# Editing a minibinder against an Hcp1 family protein

The starting design is a 93-residue minibinder that lays several β-strands and their connecting loops against a surface made mostly of strands and loops. Its target is a type VI secretion system effector of the Hcp1 family, from Chlorobiaceae. All structures and changes in binding described here are computed, not measured.

Target sequence: MVNNAYMIVIGQIQGKIKGPVTLAGRQDSFRVHGCSYEVVSPRDPGSGLPTGKRMHKPVTVVKDIDGASPLFMRALITNENINEVVLQFCHKDGAGRDMPYYTIRLLNAGLSGIRMLRKSDILPGAASWPSEREELSFTYQQITWKWEQGGISLTDDWKAPVV

Starting binder sequence: MVYRFELEGHTYTIRLRVEPEPSKKYARVHLELSVDGEEPVRQTNRVPAEGLVRQRLGSLLVQVPIDDDSTEAQVVYADGRVEPVRLTRLPAS

Computed backbone of the complex, before any changes:
């Protein structure tokens, strides 16, 4: 069973960039179809020893093409600071409601890229809605990972010194 | 503040002026970024007081810390690769 994930984006100039979700309690968010990020400790290939501080690659999010797609492109083109990105990964509770269990929050973020993803036309049928998606890549200064049950969290800032 | 860094045979110059807000949680930042002495790109932005400012230059995104103690910035390439760069702080004269 695939759990739902949602995103909220707050631009410094545009404010909350409104997505198409109309579900109560999640109005104006974005349904997230894919998410990836990577934090690595660089290592010498020969020795395996650390060679520098951890590196935070951009967080990449896949969403449907929607009315906000031009607004994200505007943010990219104009270098608009993205004050906050919140990603909530949910599971269903006993009533079938989406309850967040893992939250990623990016602070002082920016769009590093937008990539359009056109799904293959291999799946014929009535309007295969939606077939077009986009990949948003966010850099960030600060990231928080939170396991909601029990409130276990970690915050990292790429400016923080190594050791 | 004036910084320089080298990347792929080019010299980048960053001029940064930081105006803290009364709350001291945010600052207004004025950034000028140039490569090899060419006409700079400019922006004004509001960022967290210990934050950074971002400026695109061609296909690169340059991420610059706004505090005085920084020795490092980052360049983000179009393919998502992130590279740290060492900042050289220039004299105020």
């Amino acid at each position: 069973m695939v759990n739902n994930a949602y995103m909220i984006v707050i631009g410094q100039i545009q404010g909350k960039i409104k997505g198409p979700v109309t579900l109560a309690g999640r109005q104006d968010s974005f349904r997230v179809h894919g998410c990836s990020y990577e934090v690595v400790s660089p290592r010498d290939p020969g020795s395996g020893l650390p060679t520098g501080k951890r590196m935070h690659k951009p967080v990449t999010v896949v969403k449907d093409i929607d009315g906000a797609s031009p607004l994200f492109m505007r943010a990219l083109i104009t270098n608009e600071n993205i004050n906050e990105v919140v990603l909530q990964f949910c599971h269903k509770d006993g009533a079938g409601r989406d309850m967040p269990y893992y939250t990623i929050r990016l602070l002082n973020a920016g769009l590093s890229g937008i990539r359009m993803l056109r799904k293959s036309d291999i799946l014929p049928g009535a309007a295969s809605w939606p077939s077009e998606r986009e990949e948003l890549s966010f850099t960030y200064q600060q990231i928080t990972w939170k396991w909601e049950q029990g409130g276990i969290s970690l915050t990292d800032d790429w400016k923080a010194p190594v050791v | 503040m004036v910084y320089r860094f080298e990347l792929e045979g080019h010299t980048y110059t960053i001029r940064l002026r930081v105006e803290p807000e009364p709350s001291k949680k945010y600052a207004r930042v004025h950034l000028e970024l140039s490569v090899d002495g060419e006409e700079p790109v400019r922006q004004t932005n509001r960022v967290p007081a210990e934050g950074l400012v971002r400026q695109r230059l061609g296909s690169l995104l340059v991420q610059v810390p706004i505090d005085d103690d920084s020795t490092e910035a980052q360049v983000v390439y179009a393919d998502g690769r992130v590279e740290p760069v060492r900042l050289t702080r220039l004299p105020a004269s």

At the center of the interface, the binder's R54 hydrogen-bonds to the target's N81 and T139 and to the backbone of N108 and A109. The binder's L52, P65 and Q74 rest against target W158, while its D67 and E72 form salt bridges with target K159 and K53. Each variant is made from, and compared with, the best design so far, called the working design.

## 1. N45Q, G51P and L61W

Do N45Q, G51P and L61W together leave the target more firmly bound? No, predicted binding is far weaker.

Before the edits, N45 hydrogen-bonds to target Q12, the G51 backbone bonds to target K159, and L61 lies against target S112. The variant has no reliable placement on the target. Proline may constrain the loop, or tryptophan may be too bulky, but their effects cannot be separated. The starting design stays.

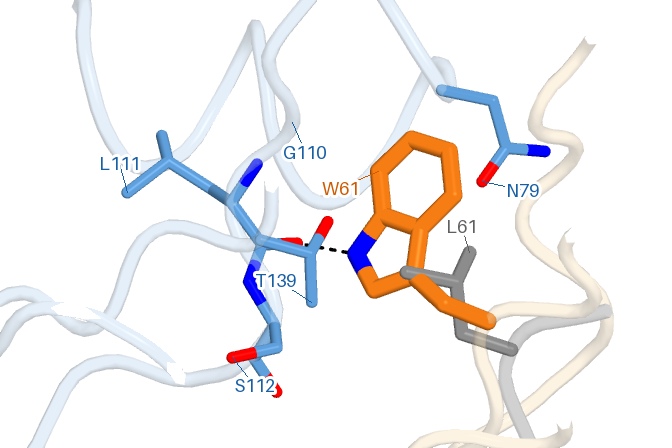
L61W near target G110, L111 and S112, with the old side chain gray, the new one orange and target residues blue. Each close-up shows one of several predicted models, with close polar atoms joined by dashes; some don't hold up in repeat predictions, and the text doesn't count them.

## 2. D67A

What does D67A do to binding? Very little, according to the prediction.

Alanine gives up the salt bridge to target K159 and hardly reaches it. The binder's E50 trades its backbone hydrogen bond to that lysine for a salt bridge, which may compensate. Binder N45 also loses its bond to target Q12. The edit is not kept.

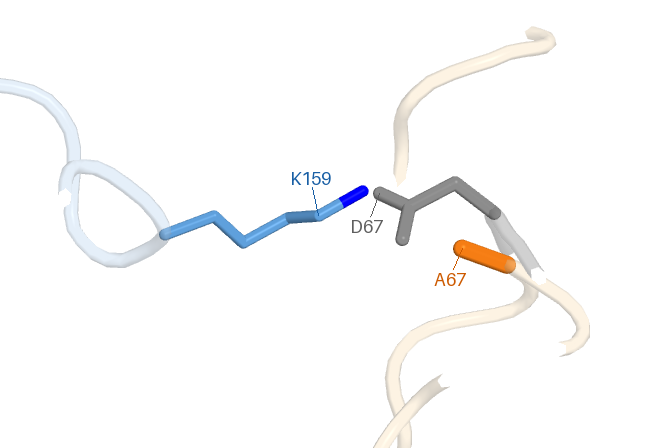
D67A beside target K159.

## 3. L52Y

Could L52Y weaken the interaction? That is unlikely; it is expected to stay similar.

Like leucine, tyrosine presses against target Q141 and W158. It adds contact with target Y140 and a hydrogen bond to T139, while binder N45 lets go of target Q12. The ring seems to fit without a net benefit, so leucine stays.

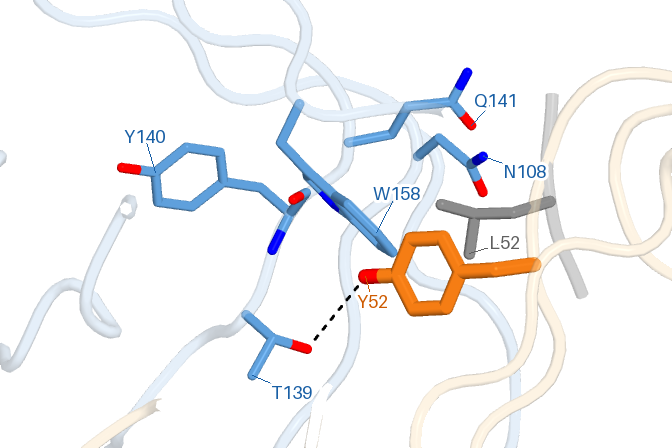
L52Y among target T139, Y140, Q141 and W158.

## 4. L52I

Would L52I bind better or worse than the working design? Better, in the model.

Isoleucine keeps the contacts with target Q141 and W158, and its backbone now hydrogen-bonds to target N108 and Q141. Binder Q43 and R54 gain bonds to target N79, and binder Q63 meets W158, although N45 and E50 lose their bonds to target Q12 and Q141. Isoleucine branches next to the backbone and favors strand geometry, which may help seat this strand. This variant becomes the working design.

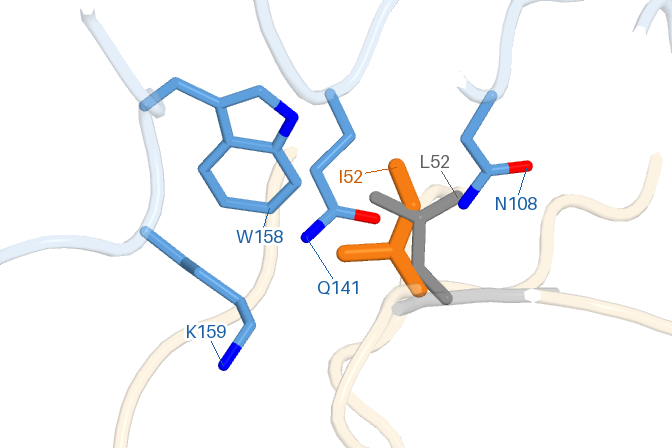
L52I with target N108, Q141, W158 and K159.

## 5. V82T

Does V82T give a firmer hold on the target? No, the predicted hold is looser.

Valine sits against target M55 and K57, whereas threonine only grazes that loop. Binder Q43 and R54 also lose their bonds to target N79. The two side chains are similar in shape, so the likely problem is a hydroxyl where methionine and the hydrocarbon stem of lysine favor a methyl. Valine stays.

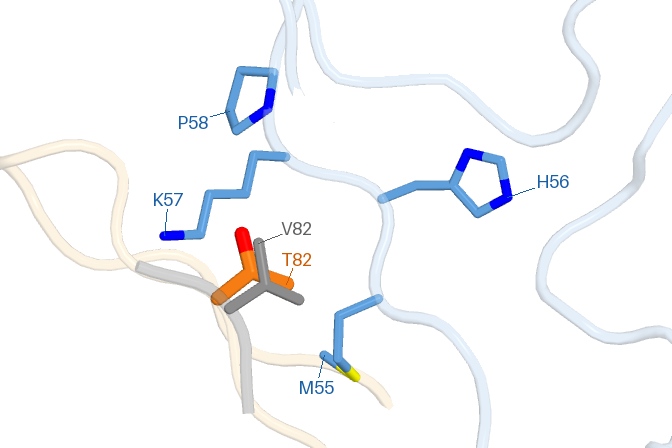
V82T beside target M55, H56, K57 and P58.

## 6. R46M, D67E and V82K

How would you sum up the effect of R46M, D67E and V82K? A steep decline in predicted binding.

In the working design, R46 lies against target Q12 and bonds to it through the backbone, D67 pairs with target K159, and V82 covers target M55 and K57. The variant yields no trustworthy complex. A lysine beside K57 could be repelled, though any of the edits may contribute. None is kept.

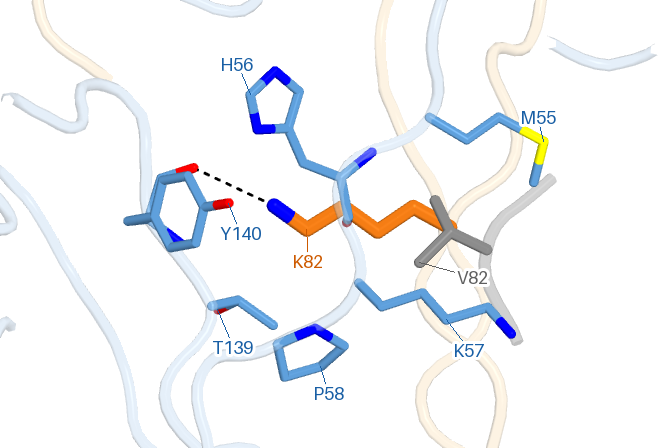
V82K near target M55, H56, K57 and P58.

## 7. E50R

Might E50R loosen the interaction? Probably not; computed binding is about the same.

Glutamate and arginine both hydrogen-bond to target K159 through the backbone. That bond needs no particular side chain, which may be why reversing the charge is tolerated. The working design keeps E50.

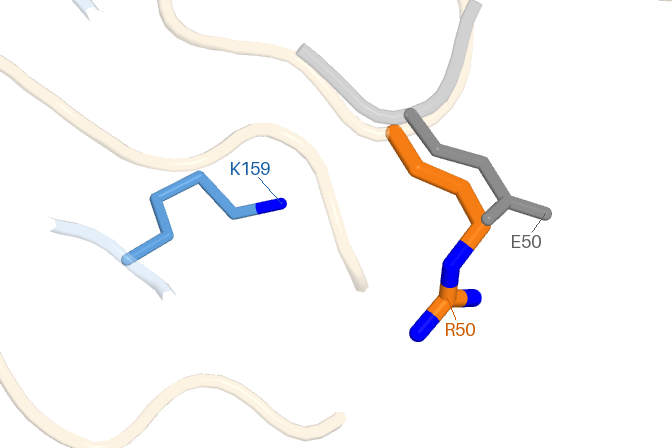
E50R beside target K159.

## 8. I52E

Is I52E better or worse at binding than the working design? It is predicted to be far worse.

Isoleucine rests on target Q141 and W158, with backbone bonds to N108 and Q141. With glutamate, the binder finds no convincing position. Leucine, tyrosine and isoleucine all offer nonpolar surface here, whereas a carboxylate is probably costly to shield from water against tryptophan. The edit is discarded.

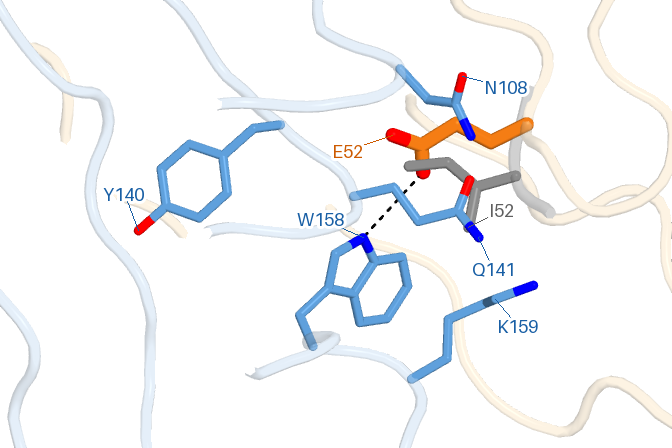
I52E near target N108, Q141, W158 and K159.

## 9. E83D

Does E83D leave the target bound more tightly? No, about as tightly as before in the model.

Glutamate only brushes target M55, and the shorter aspartate makes no lasting contact. There seems to be little to lose at this position, and E83 stays.

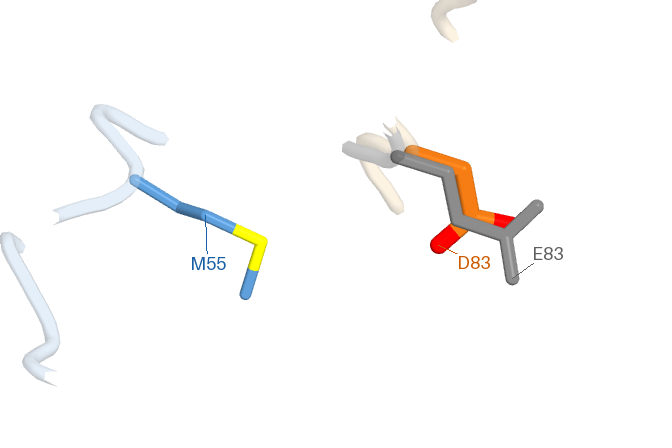
E83D near target M55.

## 10. V47I, E72K and G80Y

What follows from combining V47I, E72K and G80Y? A large drop in expected binding.

All three original residues make only slight contact: V47 with target Q12, N81 and N108, E72 with target K53, and G80 with target K57 and P58. Even so, the variant cannot be placed reliably. Repulsion from K53 or crowding by tyrosine is plausible, but neither is tested alone. The working design is unchanged.

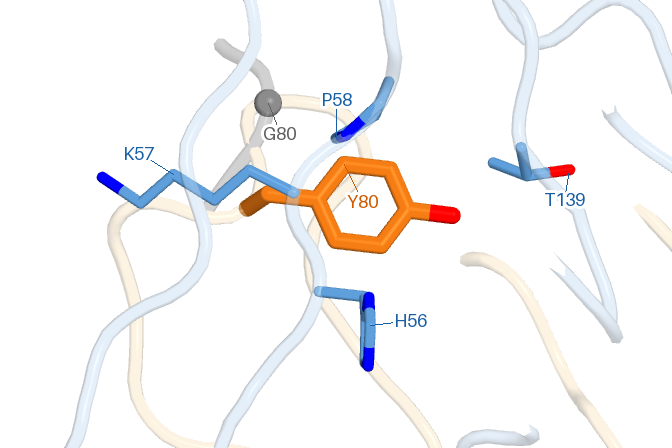
G80Y, with the variant laid onto the earlier design's pose, near target H56, K57 and P58.

## 11. Q63I

Could Q63I weaken the hold on the target? Yes, it is predicted to.

Glutamine hydrogen-bonds to target T139 and lies against both T139 and W158. Isoleucine keeps only the nonpolar contact with T139. Binder V82 gains contact with target P58, but Q43 and I52 lose bonds to target N79 and Q141, and V76 leaves T139. This spot appears to suit a longer side chain with a polar tip, so Q63 stays.

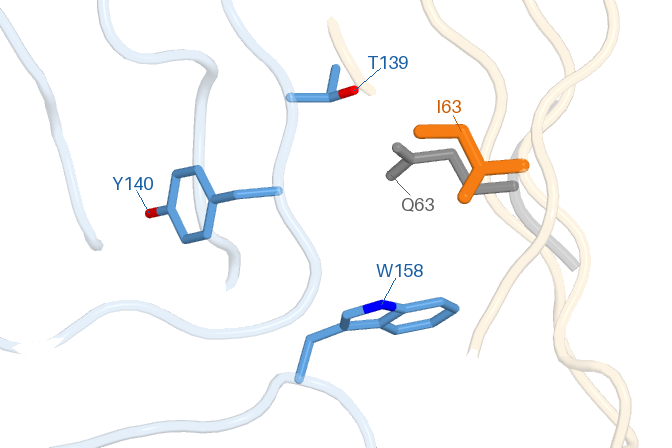
Q63I with target T139, Y140 and W158.

## 12. G51F, E72W and Q74F

How does the variant with G51F, E72W and Q74F compare with the working design? It is predicted to bind much more weakly.

Beforehand, G51 skims target N108, Q141 and K159, E72 skims target K53, and Q74 rests on target W158. With the aromatic residues in place, no dependable complex emerges. The loop may need glycine's flexibility, but this variant cannot single out a cause. The edits are dropped.

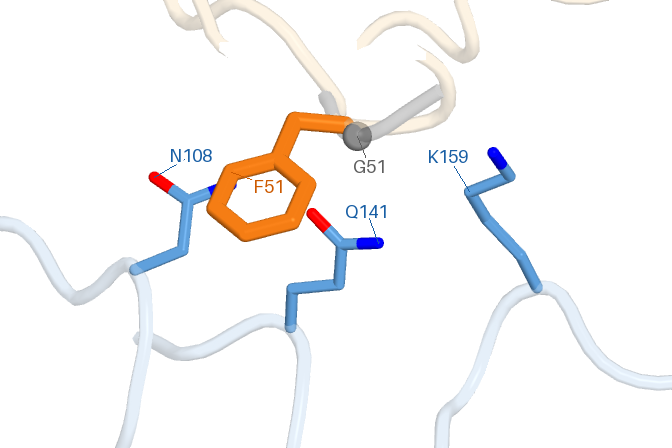
G51F near target N108, Q141 and K159.

## 13. V53S

Does V53S make the grip on the target firmer? Yes, the modelled grip is firmer.

Neither valine nor serine makes lasting contact with the target. Elsewhere, binder Q43 settles against target N79 and bonds to the backbone of T78 and N79. Meanwhile, binder R54 loses its bond to target T139, Q63 leaves target W158, and V82 leaves target K57. These mixed changes do not clearly explain the gain, which may be indirect. V53S joins the working design.

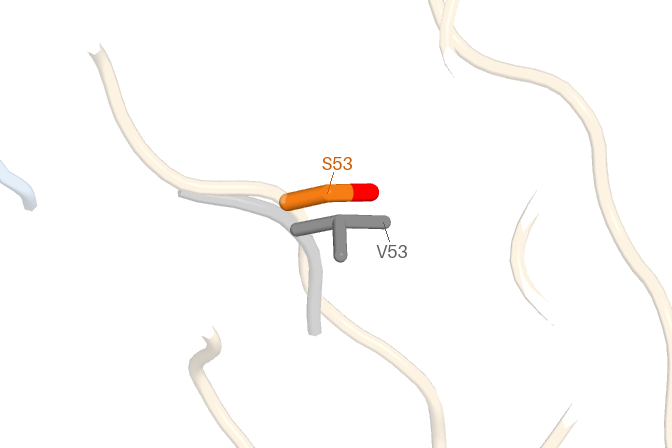
V53S, with no target residue close enough to be drawn.

## 14. Q74F, G80N and P84F

What do Q74F, G80N and P84F bring to predicted binding? Improvement.

F74 keeps glutamine's contact with target W158 and adds H56. Where glycine hardly met target P58, N80 lies against it and hydrogen-bonds to S137. F84 extends proline's contact with target M55 to K53 and W158. Binder Q63 and V82 regain target W158 and K57, while V47 and R54 lose contacts with target N108, and V76 with T139.

The rings plausibly cover more nonpolar surface, though this variant cannot divide the credit. Q74F is also part of variant 12, so its presence alone does not decide the outcome. All three edits are carried forward.

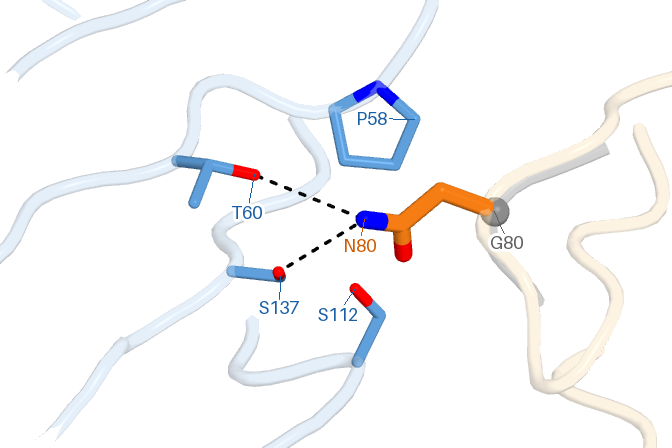
G80N with target P58, T60, S112 and S137.

## 15. I52L

Could I52L weaken the interaction? Yes, it is expected to weaken it greatly.

Leucine keeps the backbone bonds to target N108 and Q141 and still meets Q141 and W158, but it loses the contact isoleucine now makes with K159. Binder Q63 leaves target W158 and F74 leaves H56, while R54 regains a bond to target N108. These shifts seem small for such a drop. Together with variant 4, the result suggests that side-chain shape matters here, beyond the backbone bonds. Isoleucine stays.

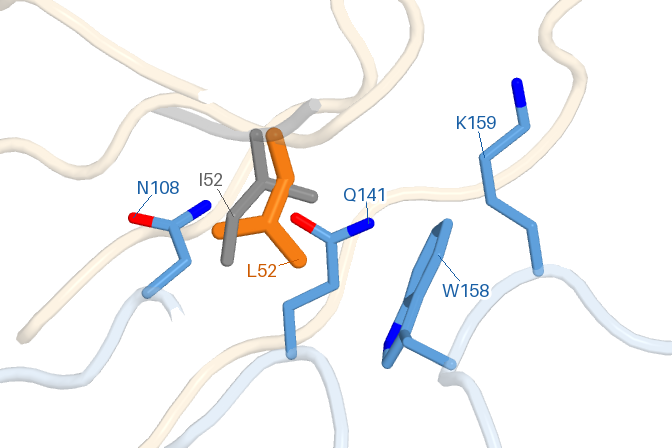
I52L with target N108, Q141, W158 and K159.

## 16. F84P

Would F84P bind better or worse than the working design? Worse, according to the model.

Phenylalanine spans target K53, M55 and W158, while proline only grazes M55. Binder F74 also loses target H56, and renewed contacts of V47 with target N108 and V76 with T139 do not make up the difference. This single reversal indicates that F84 contributes in its own right, probably through its broad nonpolar face. It is retained.

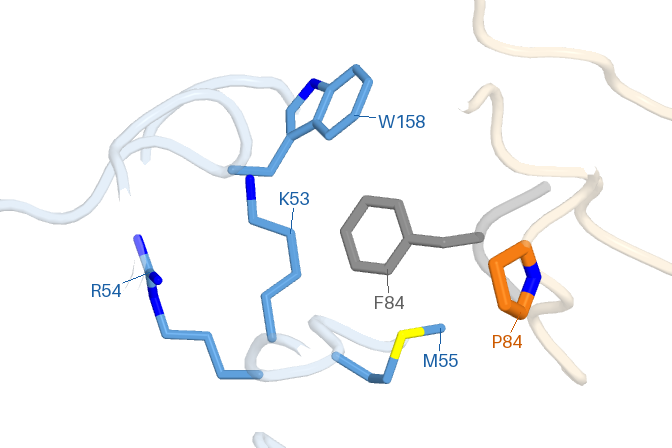
F84P near target K53, R54, M55 and W158.

## The resulting design

The best design overall is variant 14, which carries L52I, V53S, Q74F, G80N and P84F. It is predicted to bind far better than the start, with a confidently modelled interface.

Final binder sequence: MVYRFELEGHTYTIRLRVEPEPSKKYARVHLELSVDGEEPVRQTNRVPAEGISRQRLGSLLVQVPIDDDSTEAFVVYADNRVEFVRLTRLPAS

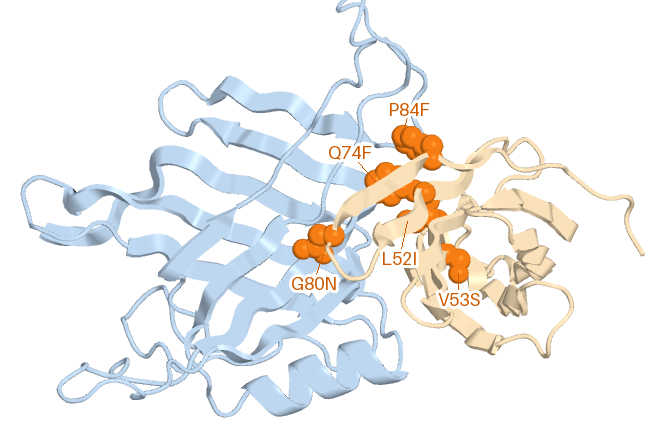
The whole final complex, with the target pale blue, the binder pale orange and side chains that differ from the start as orange spheres.

## What this target wants

The predictions favor nonpolar cover for target W158 and the loop from K53 to P58. On the binder, that means isoleucine at 52, valine at 82 and phenylalanine at 84. P65 and F74 also lie on W158, though neither is tested alone.

Polar contacts complete the modelled interface. Glutamine is favored over isoleucine at binder position 63, where it bonds to target T139. Binder R54, never edited, bonds to target N79, N81, N108 and A109, while Q43 reaches target T78 and N80 reaches target S137. Serine is favored over valine at 53 despite making no lasting contact. Binder positions 50, 67 and 83 each tolerate the single edit tried there.

The predictions argue against glutamate or leucine at 52, threonine at 82 and proline at 84. Replacing G51 or E72 calls for caution, though those edits appear only in combinations where the cause of the predicted loss is unresolved.